The starting design was a 77-residue minibinder whose two helices lay against a bacterial Smr domain-containing protein. All structures and binding effects described here were computed, with none measured.

Target sequence: MPHFEDVNADKLRGSLGVTDAESVLDLRETNRPTAEASLKEMIERSRFSRGKTVAIRLAPPPEGGGETLFQPVGRMLLEAKRKGFVDRLHPLPAGDGLGFYVALAGKPQREAE

Starting binder sequence: EEEEEDEEEEAILRMPALILFNLIVYFSRLYLRAAAAGASSSILRRILRLYRAAFDMWKEIEERLLRVRRRRRRRRR

Here is the predicted structure of the unmutated complex.
């Protein structure tokens, strides 16, 4: 017998949306250099504070395709995850538009003496 | 020789990465249109599963691309 747990599990395992994040980084009206600088600064600053969850909002691609921030931003986030600066990386749900849900690792807590 | 293999691998992976990104966008737009049209929650959940599958595959390909790029940087010494 199916339970509604599947819907909740999807939300808990990466369906988290903009309203579930502690803050929003809105890049929908930024150019690529500014967006990359903002993202880099967010990641760098996160190492001096507690971990936070951030919804990163991106503009969709123009009609007919073309360059978007999704790929370069996504690559920066994957690299940050490999380096341990990002704990979780998920897409925003389709209903929230294009973007990422990010859990920043924050300052190492046990090594703060 | 190894540099040329990594360059070729990077080039081969770019097309799948682009295709998967286009699928992510396609399913995102399909979800919004279906929701606006009053589609059932069952239909909306199926579209979300496709959307998430496309993202997961995109992530896998992009992680491979990042590994190839790291190998190429290490060889440029």
């Amino acid at each position: 017998m199916p339970h509604f747990e599947d819907v909740n599990a999807d939300k808990l395992r990466g369906s988290l949306g903009v309203t579930d994040a502690e803050s929003v980084l809105d890049l929908r009206e930024t150019n690529r250099p500014t967006a990359e600088a903002s993202l880099k600064e967010m990641i760098e600053r996160s190492r001096f504070s507690r971990g936070k969850t951030v919804a990163i909002r991106l503009a969709p691609p123009p009609e007919g395709g073309g360059e978007t921030l999704f790929q370069p931003v996504g690559r920066m986030l994957l690299e940050a995850k490999r380096k341990g600066f990002v704990d979780r990386l998920h897409p925003l749900p389709a209903g929230d538009g294009l973007g990422f849900y990010v859990a920043l690792a924050g300052k190492p807590q046990r090594e703060a003496e | 020789e190894e540099e040329e293999e990594d360059e070729e691998e990077e080039a081969i992976l770019r097309m799948p990465a682009l295709i998967l990104f286009n699928l992510i966008v396609y399913f995102s737009r399909l979800y919004l249109r279906a929701a606006a049209a009053g589609a059932s929650s069952s239909i909306l959940r199926r579209i979300l599963r496709l959307y998430r599958a496309a993202f997961d595959m995109w992530k896998e390909i992009e992680e491979r691309l990042l590994r190839v790029r790291r190998r190429r940087r290490r060889r440029r010494r």

On the binder's first helix, F21 and I24 touched target F70, V25 and R29 met target P61, and Y31 and L32 lay over target G95. On the second, Y51 followed target residues 91–94, F55 and W58 gathered around target F70 and F100, and E62 formed a salt bridge with target R75. Each trial made replacements in the parent, meaning the best design up to that point.

The first trial, R52Q+F55Y+E63N+R69I, sharply lowered predicted binding. The variant could not be placed reliably on the target, so its contacts were unknown. In the parent, R52 had hydrogen-bonded to target R13 and H90, while F55 sat among target F70, H90, P91 and F100. Shortening the former or adding a hydroxyl in those largely nonpolar surroundings may have been costly.

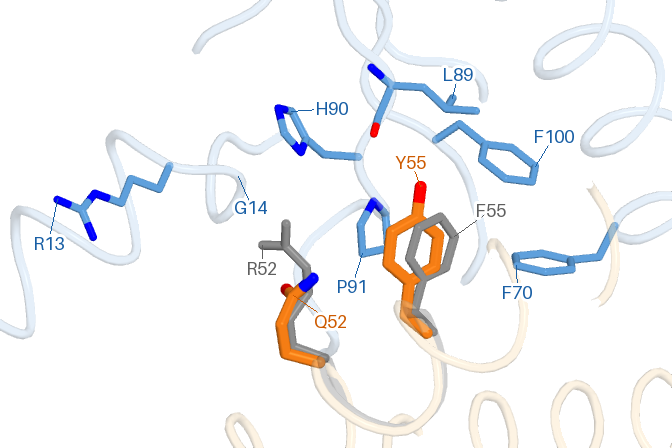
F55Y and R52Q overlaid on the parent's position near target R13, F70 and H90, with old side chains gray, new ones orange and target residues blue. These views use one predicted model apiece and draw its polar contacts as dashes; some don't hold up in repeat predictions, and the text doesn't count them.

Engineered into the parent, Y51R+E63R loosened modelled binding. R51 kept the hydrogen bond to the backbone of target L92 but lost the contacts with target P91 and P93, flat proline surfaces that suit an aromatic ring. R63 left target L78 and brought positive charge near target K81, a possible source of repulsion.

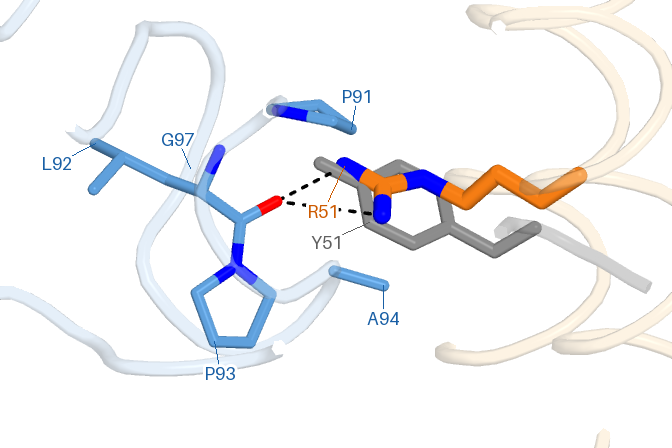
Y51R beside target P91, L92, P93 and A94.

F21Y+S28N seemed to help predicted binding, and the variant became the parent. Y21 still touched target F70 and Q71 while adding hydrogen bonds to the T68 side chain and the G66 and T68 backbone. Where serine had only grazed target A94, N28 contacted A94 and L98 and bonded to the G97 backbone. Both replacements supplied polar groups for exposed target loops, so either could have contributed.

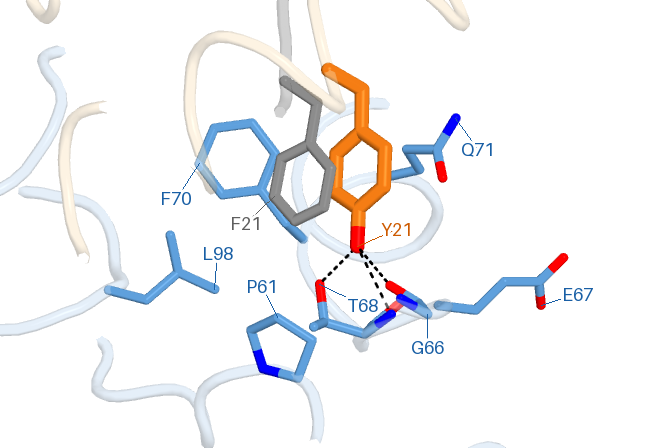
F21Y beside target G66, T68, F70 and Q71.

The computed verdict on Y21H+I24F+Y51I+F55L was much worse, and no dependable binding arrangement emerged. Three of the replaced residues had touched target F70, and Y51 had covered target P91 and P93. Reshaping so much of this surface together probably spoiled the fit.

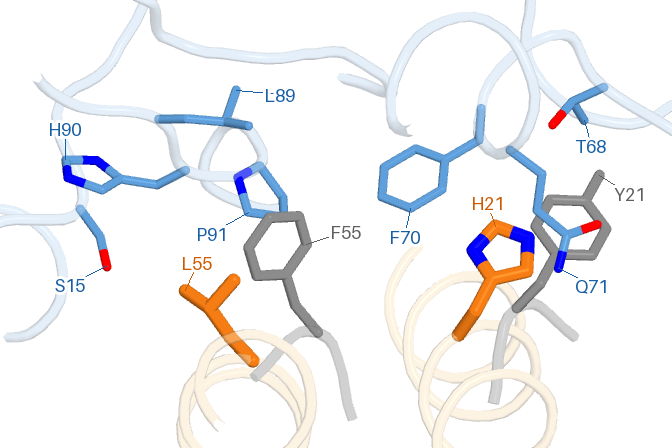
Y21H and F55L near target T68, F70, H90 and P91.

Relative to the parent, L48A+E62K was predicted to bind far worse, with its placement left uncertain. Alanine shortened a side chain that had touched target A94, and lysine reversed the charge facing target R75. Repulsion was plausible, though the two effects could not be separated.

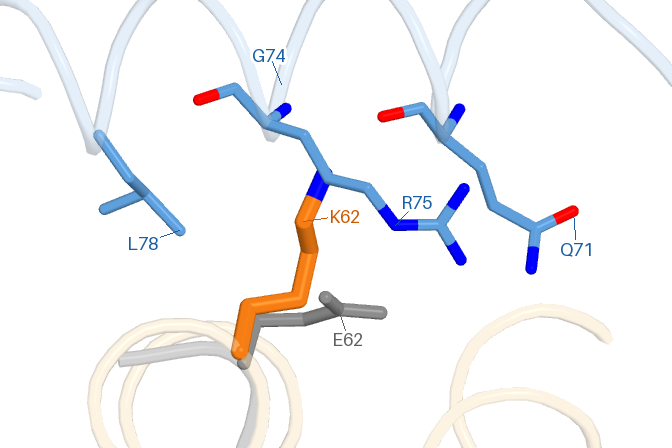
E62K overlaid on the parent's position near target R75 and L78.

For E62T+R70E, the predicted effect was neutral, and the parent stayed. T62 gave up the salt bridge but touched target R75 and L78, while E70 lost arginine's contacts with target E79 and R82. W58 gained a hydrogen bond to target Q71. Neither original salt bridge appeared indispensable.

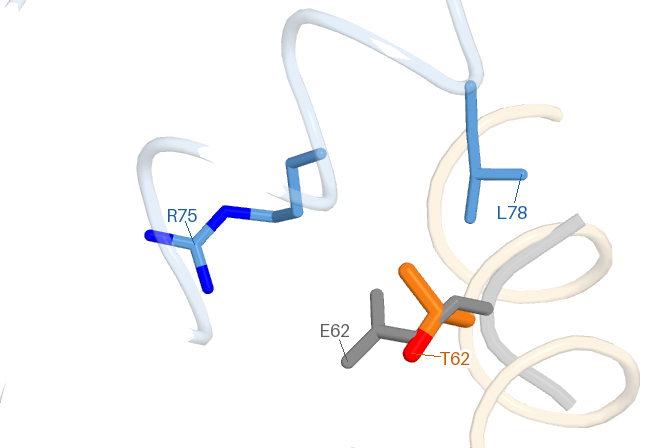
E62T beside target R75 and L78.

With Y21N+I24K+W58V+R70E, predicted binding fell steeply and the complex could not be modelled reliably. R70E had just been tolerated, which pointed toward the other replacements. These removed two large rings and introduced a charge, all where the parent touched the hydrophobic ring of target F70.

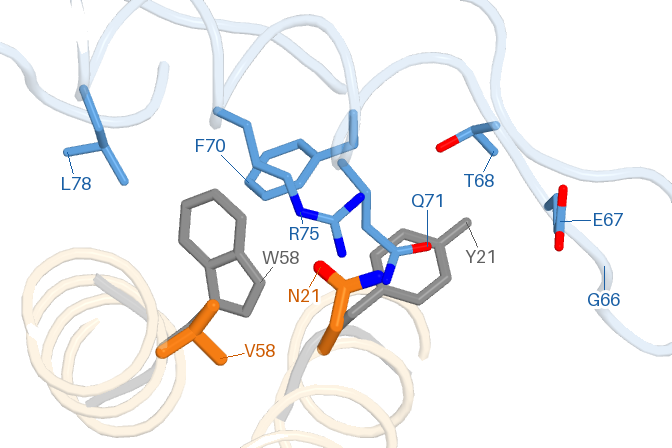
Y21N and W58V overlaid on the parent's position near target T68, F70 and L78.

Introducing L20A+R77Q preserved modelled binding. Neither position, one in the first helix and one at the binder's tail, held a lasting target contact before or after, which probably explained the indifference.

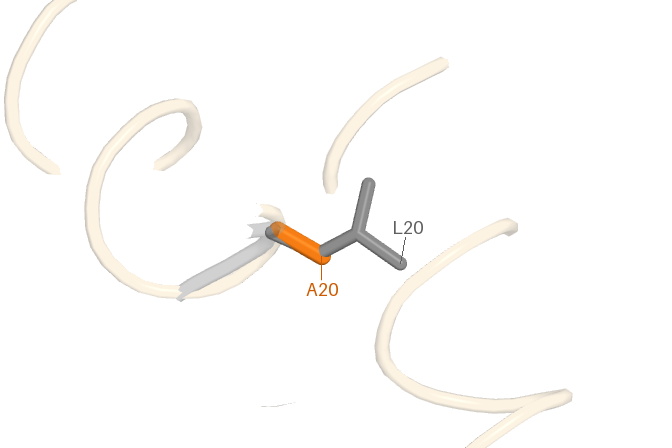
L20A, with no target residue near enough to draw.

N28R+W58H appeared to hurt predicted binding badly, leaving no trustworthy arrangement. Arginine was perhaps too long for the spot where N28 bonded to target G97. Histidine offered a smaller, more polar ring where W58 had spanned target F70, G74 and L78.

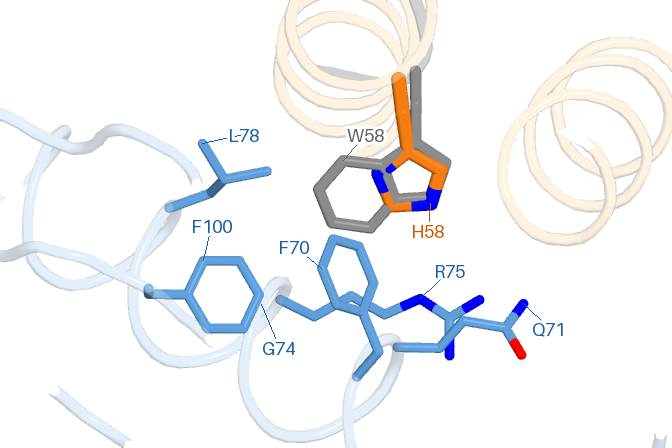
W58H overlaid on the parent's position near target F70, G74 and L78.

The computed verdict on S41N+R69K was steady. Position 41 made no persistent target contact with either side chain. K69 no longer sat close to the like charge of target R75, but this brought no evident benefit.

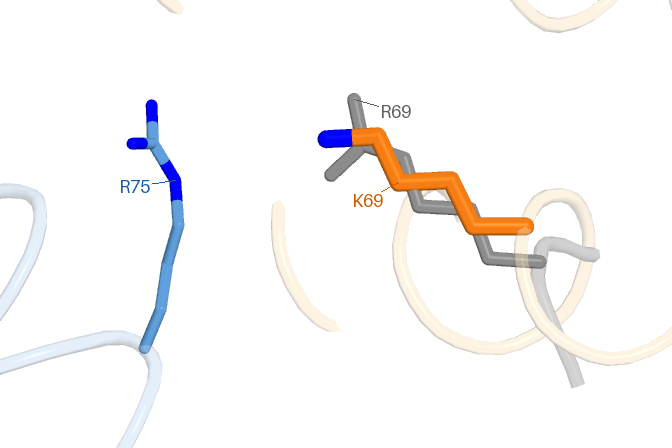
R69K near target R75.

Compared with the parent, V25F+N28G+Y31N+R45Y was expected to bind much more weakly. F25 reached beyond target P61 to T68 and L98, and Y45 found target K11 and L12. However, G28 lost the bond to target G97, and both G28 and N31 only brushed target A94. The new contacts apparently could not compensate for loosening the hold on this loop.

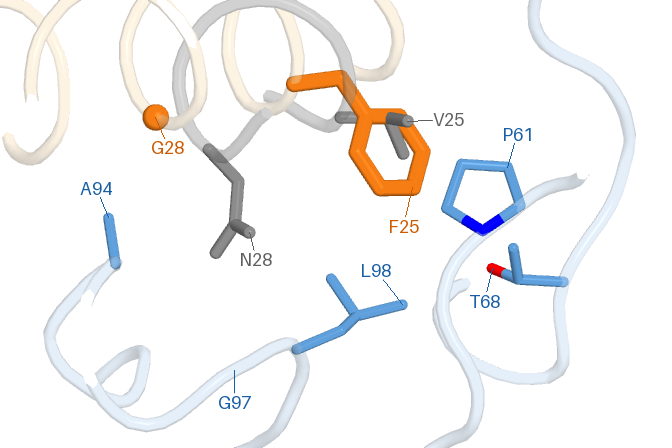
V25F and N28G near target P61, T68, A94, G97 and L98.

For E1S+Y31F+L48E+L66I, the prediction was favorable, and this variant became the parent. Leucine at position 48 had simply touched target A94, whereas E48 also reached P93 and hydrogen-bonded to the A94 backbone. N28 gained a bond to that backbone too. F31 kept the contacts with target A94 and G95, I66 stayed on target L78, and position 1 remained free. The added bonds offered a likely explanation, although no replacement was tested alone.

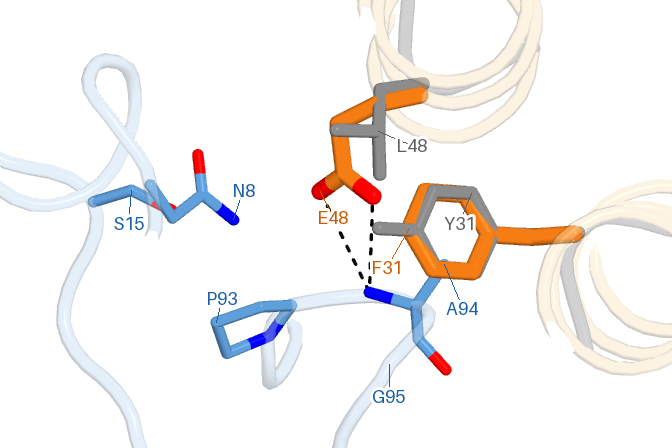
L48E and Y31F near target P93, A94 and G95.

With Y21T+L32I+E48N+I66V, predicted binding went down. T21 touched only target Q71, losing the tyrosine's hydrogen bonds and its contact with F70. N48 and N28 no longer bonded to target A94, I32 slipped off target G95, and V66 shifted from target L78 to E79 and R82. The shorter side chains at 21 and 48 seemed unable to reach their loop partners.

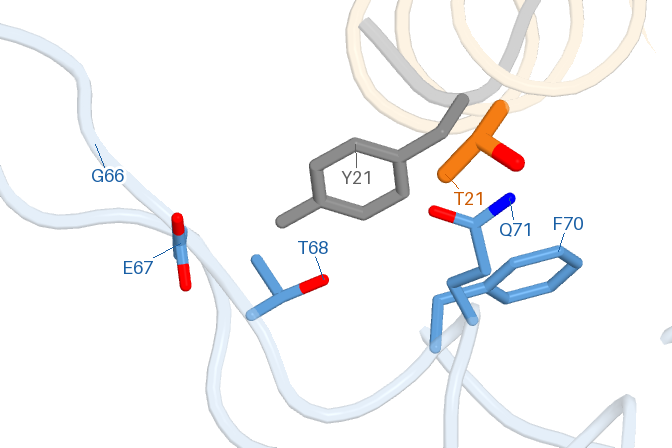
Y21T near target G66, T68, F70 and Q71.

Built into the parent, F31Y+E62Y weakened modelled binding. Y31 touched target A94 and G95 just as phenylalanine had, and Y62 stayed against target R75 and L78 without the salt bridge. Since threonine had lost that bridge with little consequence, the contacts did not clearly explain the decline.

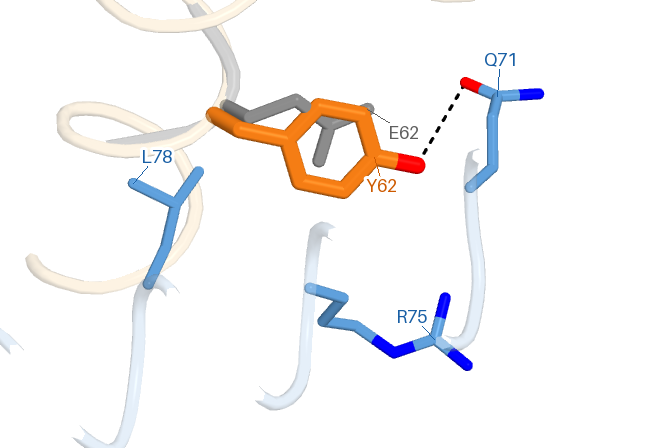
E62Y beside target Q71, R75 and L78.

F31N+W58L+K59M+E62D looked very damaging to predicted binding. D62 retained the salt bridge to target R75, and M59 touched target L78 and K81 without a charge conflict. But L58 made no sustained contact, N31 lost target G95, and Y21 lost its bonds to target G66 and T68. Removing the two aromatic rings may have unsettled the wider interface.

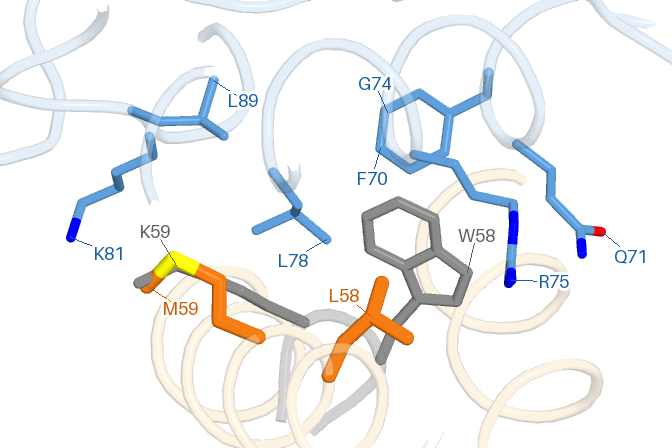
K59M and W58L near target F70, G74, L78 and K81.

The computed verdict on R14Q+N28H+K59V+E62T was essentially unchanged. H28 kept the bond to target A94 and still touched G97, though without bonding to it. V59 and T62 both contacted target L78, while position 14 stayed out of contact. New hydrogen bonds from R29 to target P62 and from W58 to target Q71 may have offset the losses, which included the salt bridge to target R75.

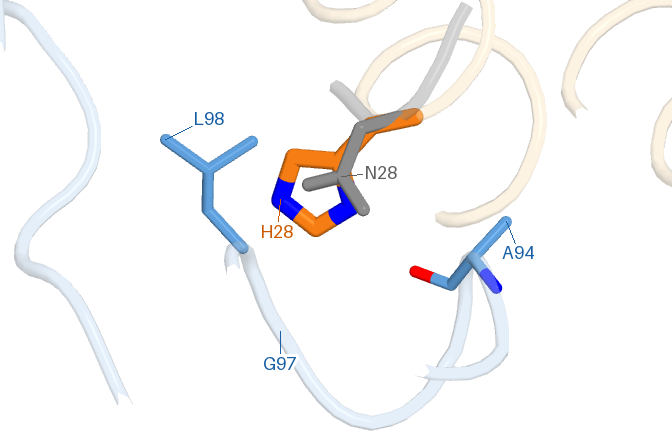
N28H beside target A94, G97 and L98.

Relative to the parent, V25I+R70I was predicted to bind about equally. I25 added target L98 to its P61 contact, and I70 touched target R82 without opposing its charge. Meanwhile, the bonds from Y21 to target G66 and from N28 to target A94 disappeared, so gains and losses may have balanced.

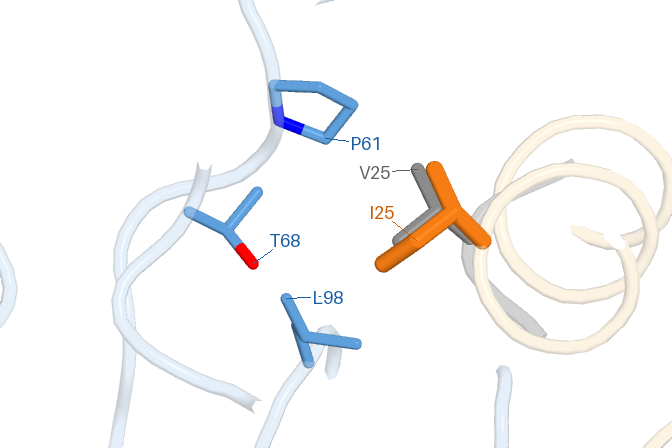
V25I beside target P61, T68 and L98.

The best design was therefore the parent from the twelfth trial, carrying E1S+F21Y+S28N+Y31F+L48E+L66I. It had a confidently modelled interface and was predicted to bind better than the start.

Final binder sequence: SEEEEDEEEEAILRMPALILYNLIVYFNRLFLRAAAAGASSSILRRIERLYRAAFDMWKEIEERLIRVRRRRRRRRR

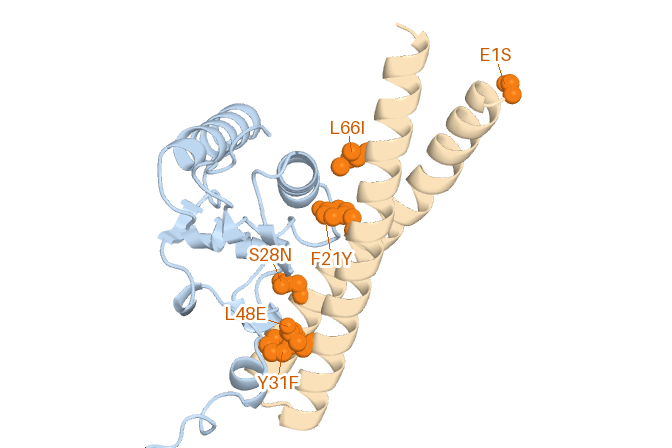
The final complex, with the target pale blue, the binder pale orange and side chains that differ from the start as orange spheres.

Because replacements always came in groups, the lessons for individual positions remained inferences. The predictions favored a hydrophobic center around target F70, formed by binder Y21, I24, F55 and W58, with further aromatic rings at 51 and 31 covering the target's P91–G95 stretch. Around that center, they favored side chains able to hydrogen-bond to loop backbone: tyrosine at 21 for target G66 and T68, asparagine or histidine at 28 for the A94–G97 loop, and glutamate at 48 for A94.

Toward target R75 and L78, the predictions accepted glutamate or threonine at binder position 62, while variants with lysine or tyrosine there fared worse. Relieving like-charge pairs at binder positions 59, 69 and 70 brought no clear gain. The designs to avoid were chiefly those that shrank W58, removed the ring at 31 or 51, or gave up the reach of Y21, all of which were predicted to bind more weakly.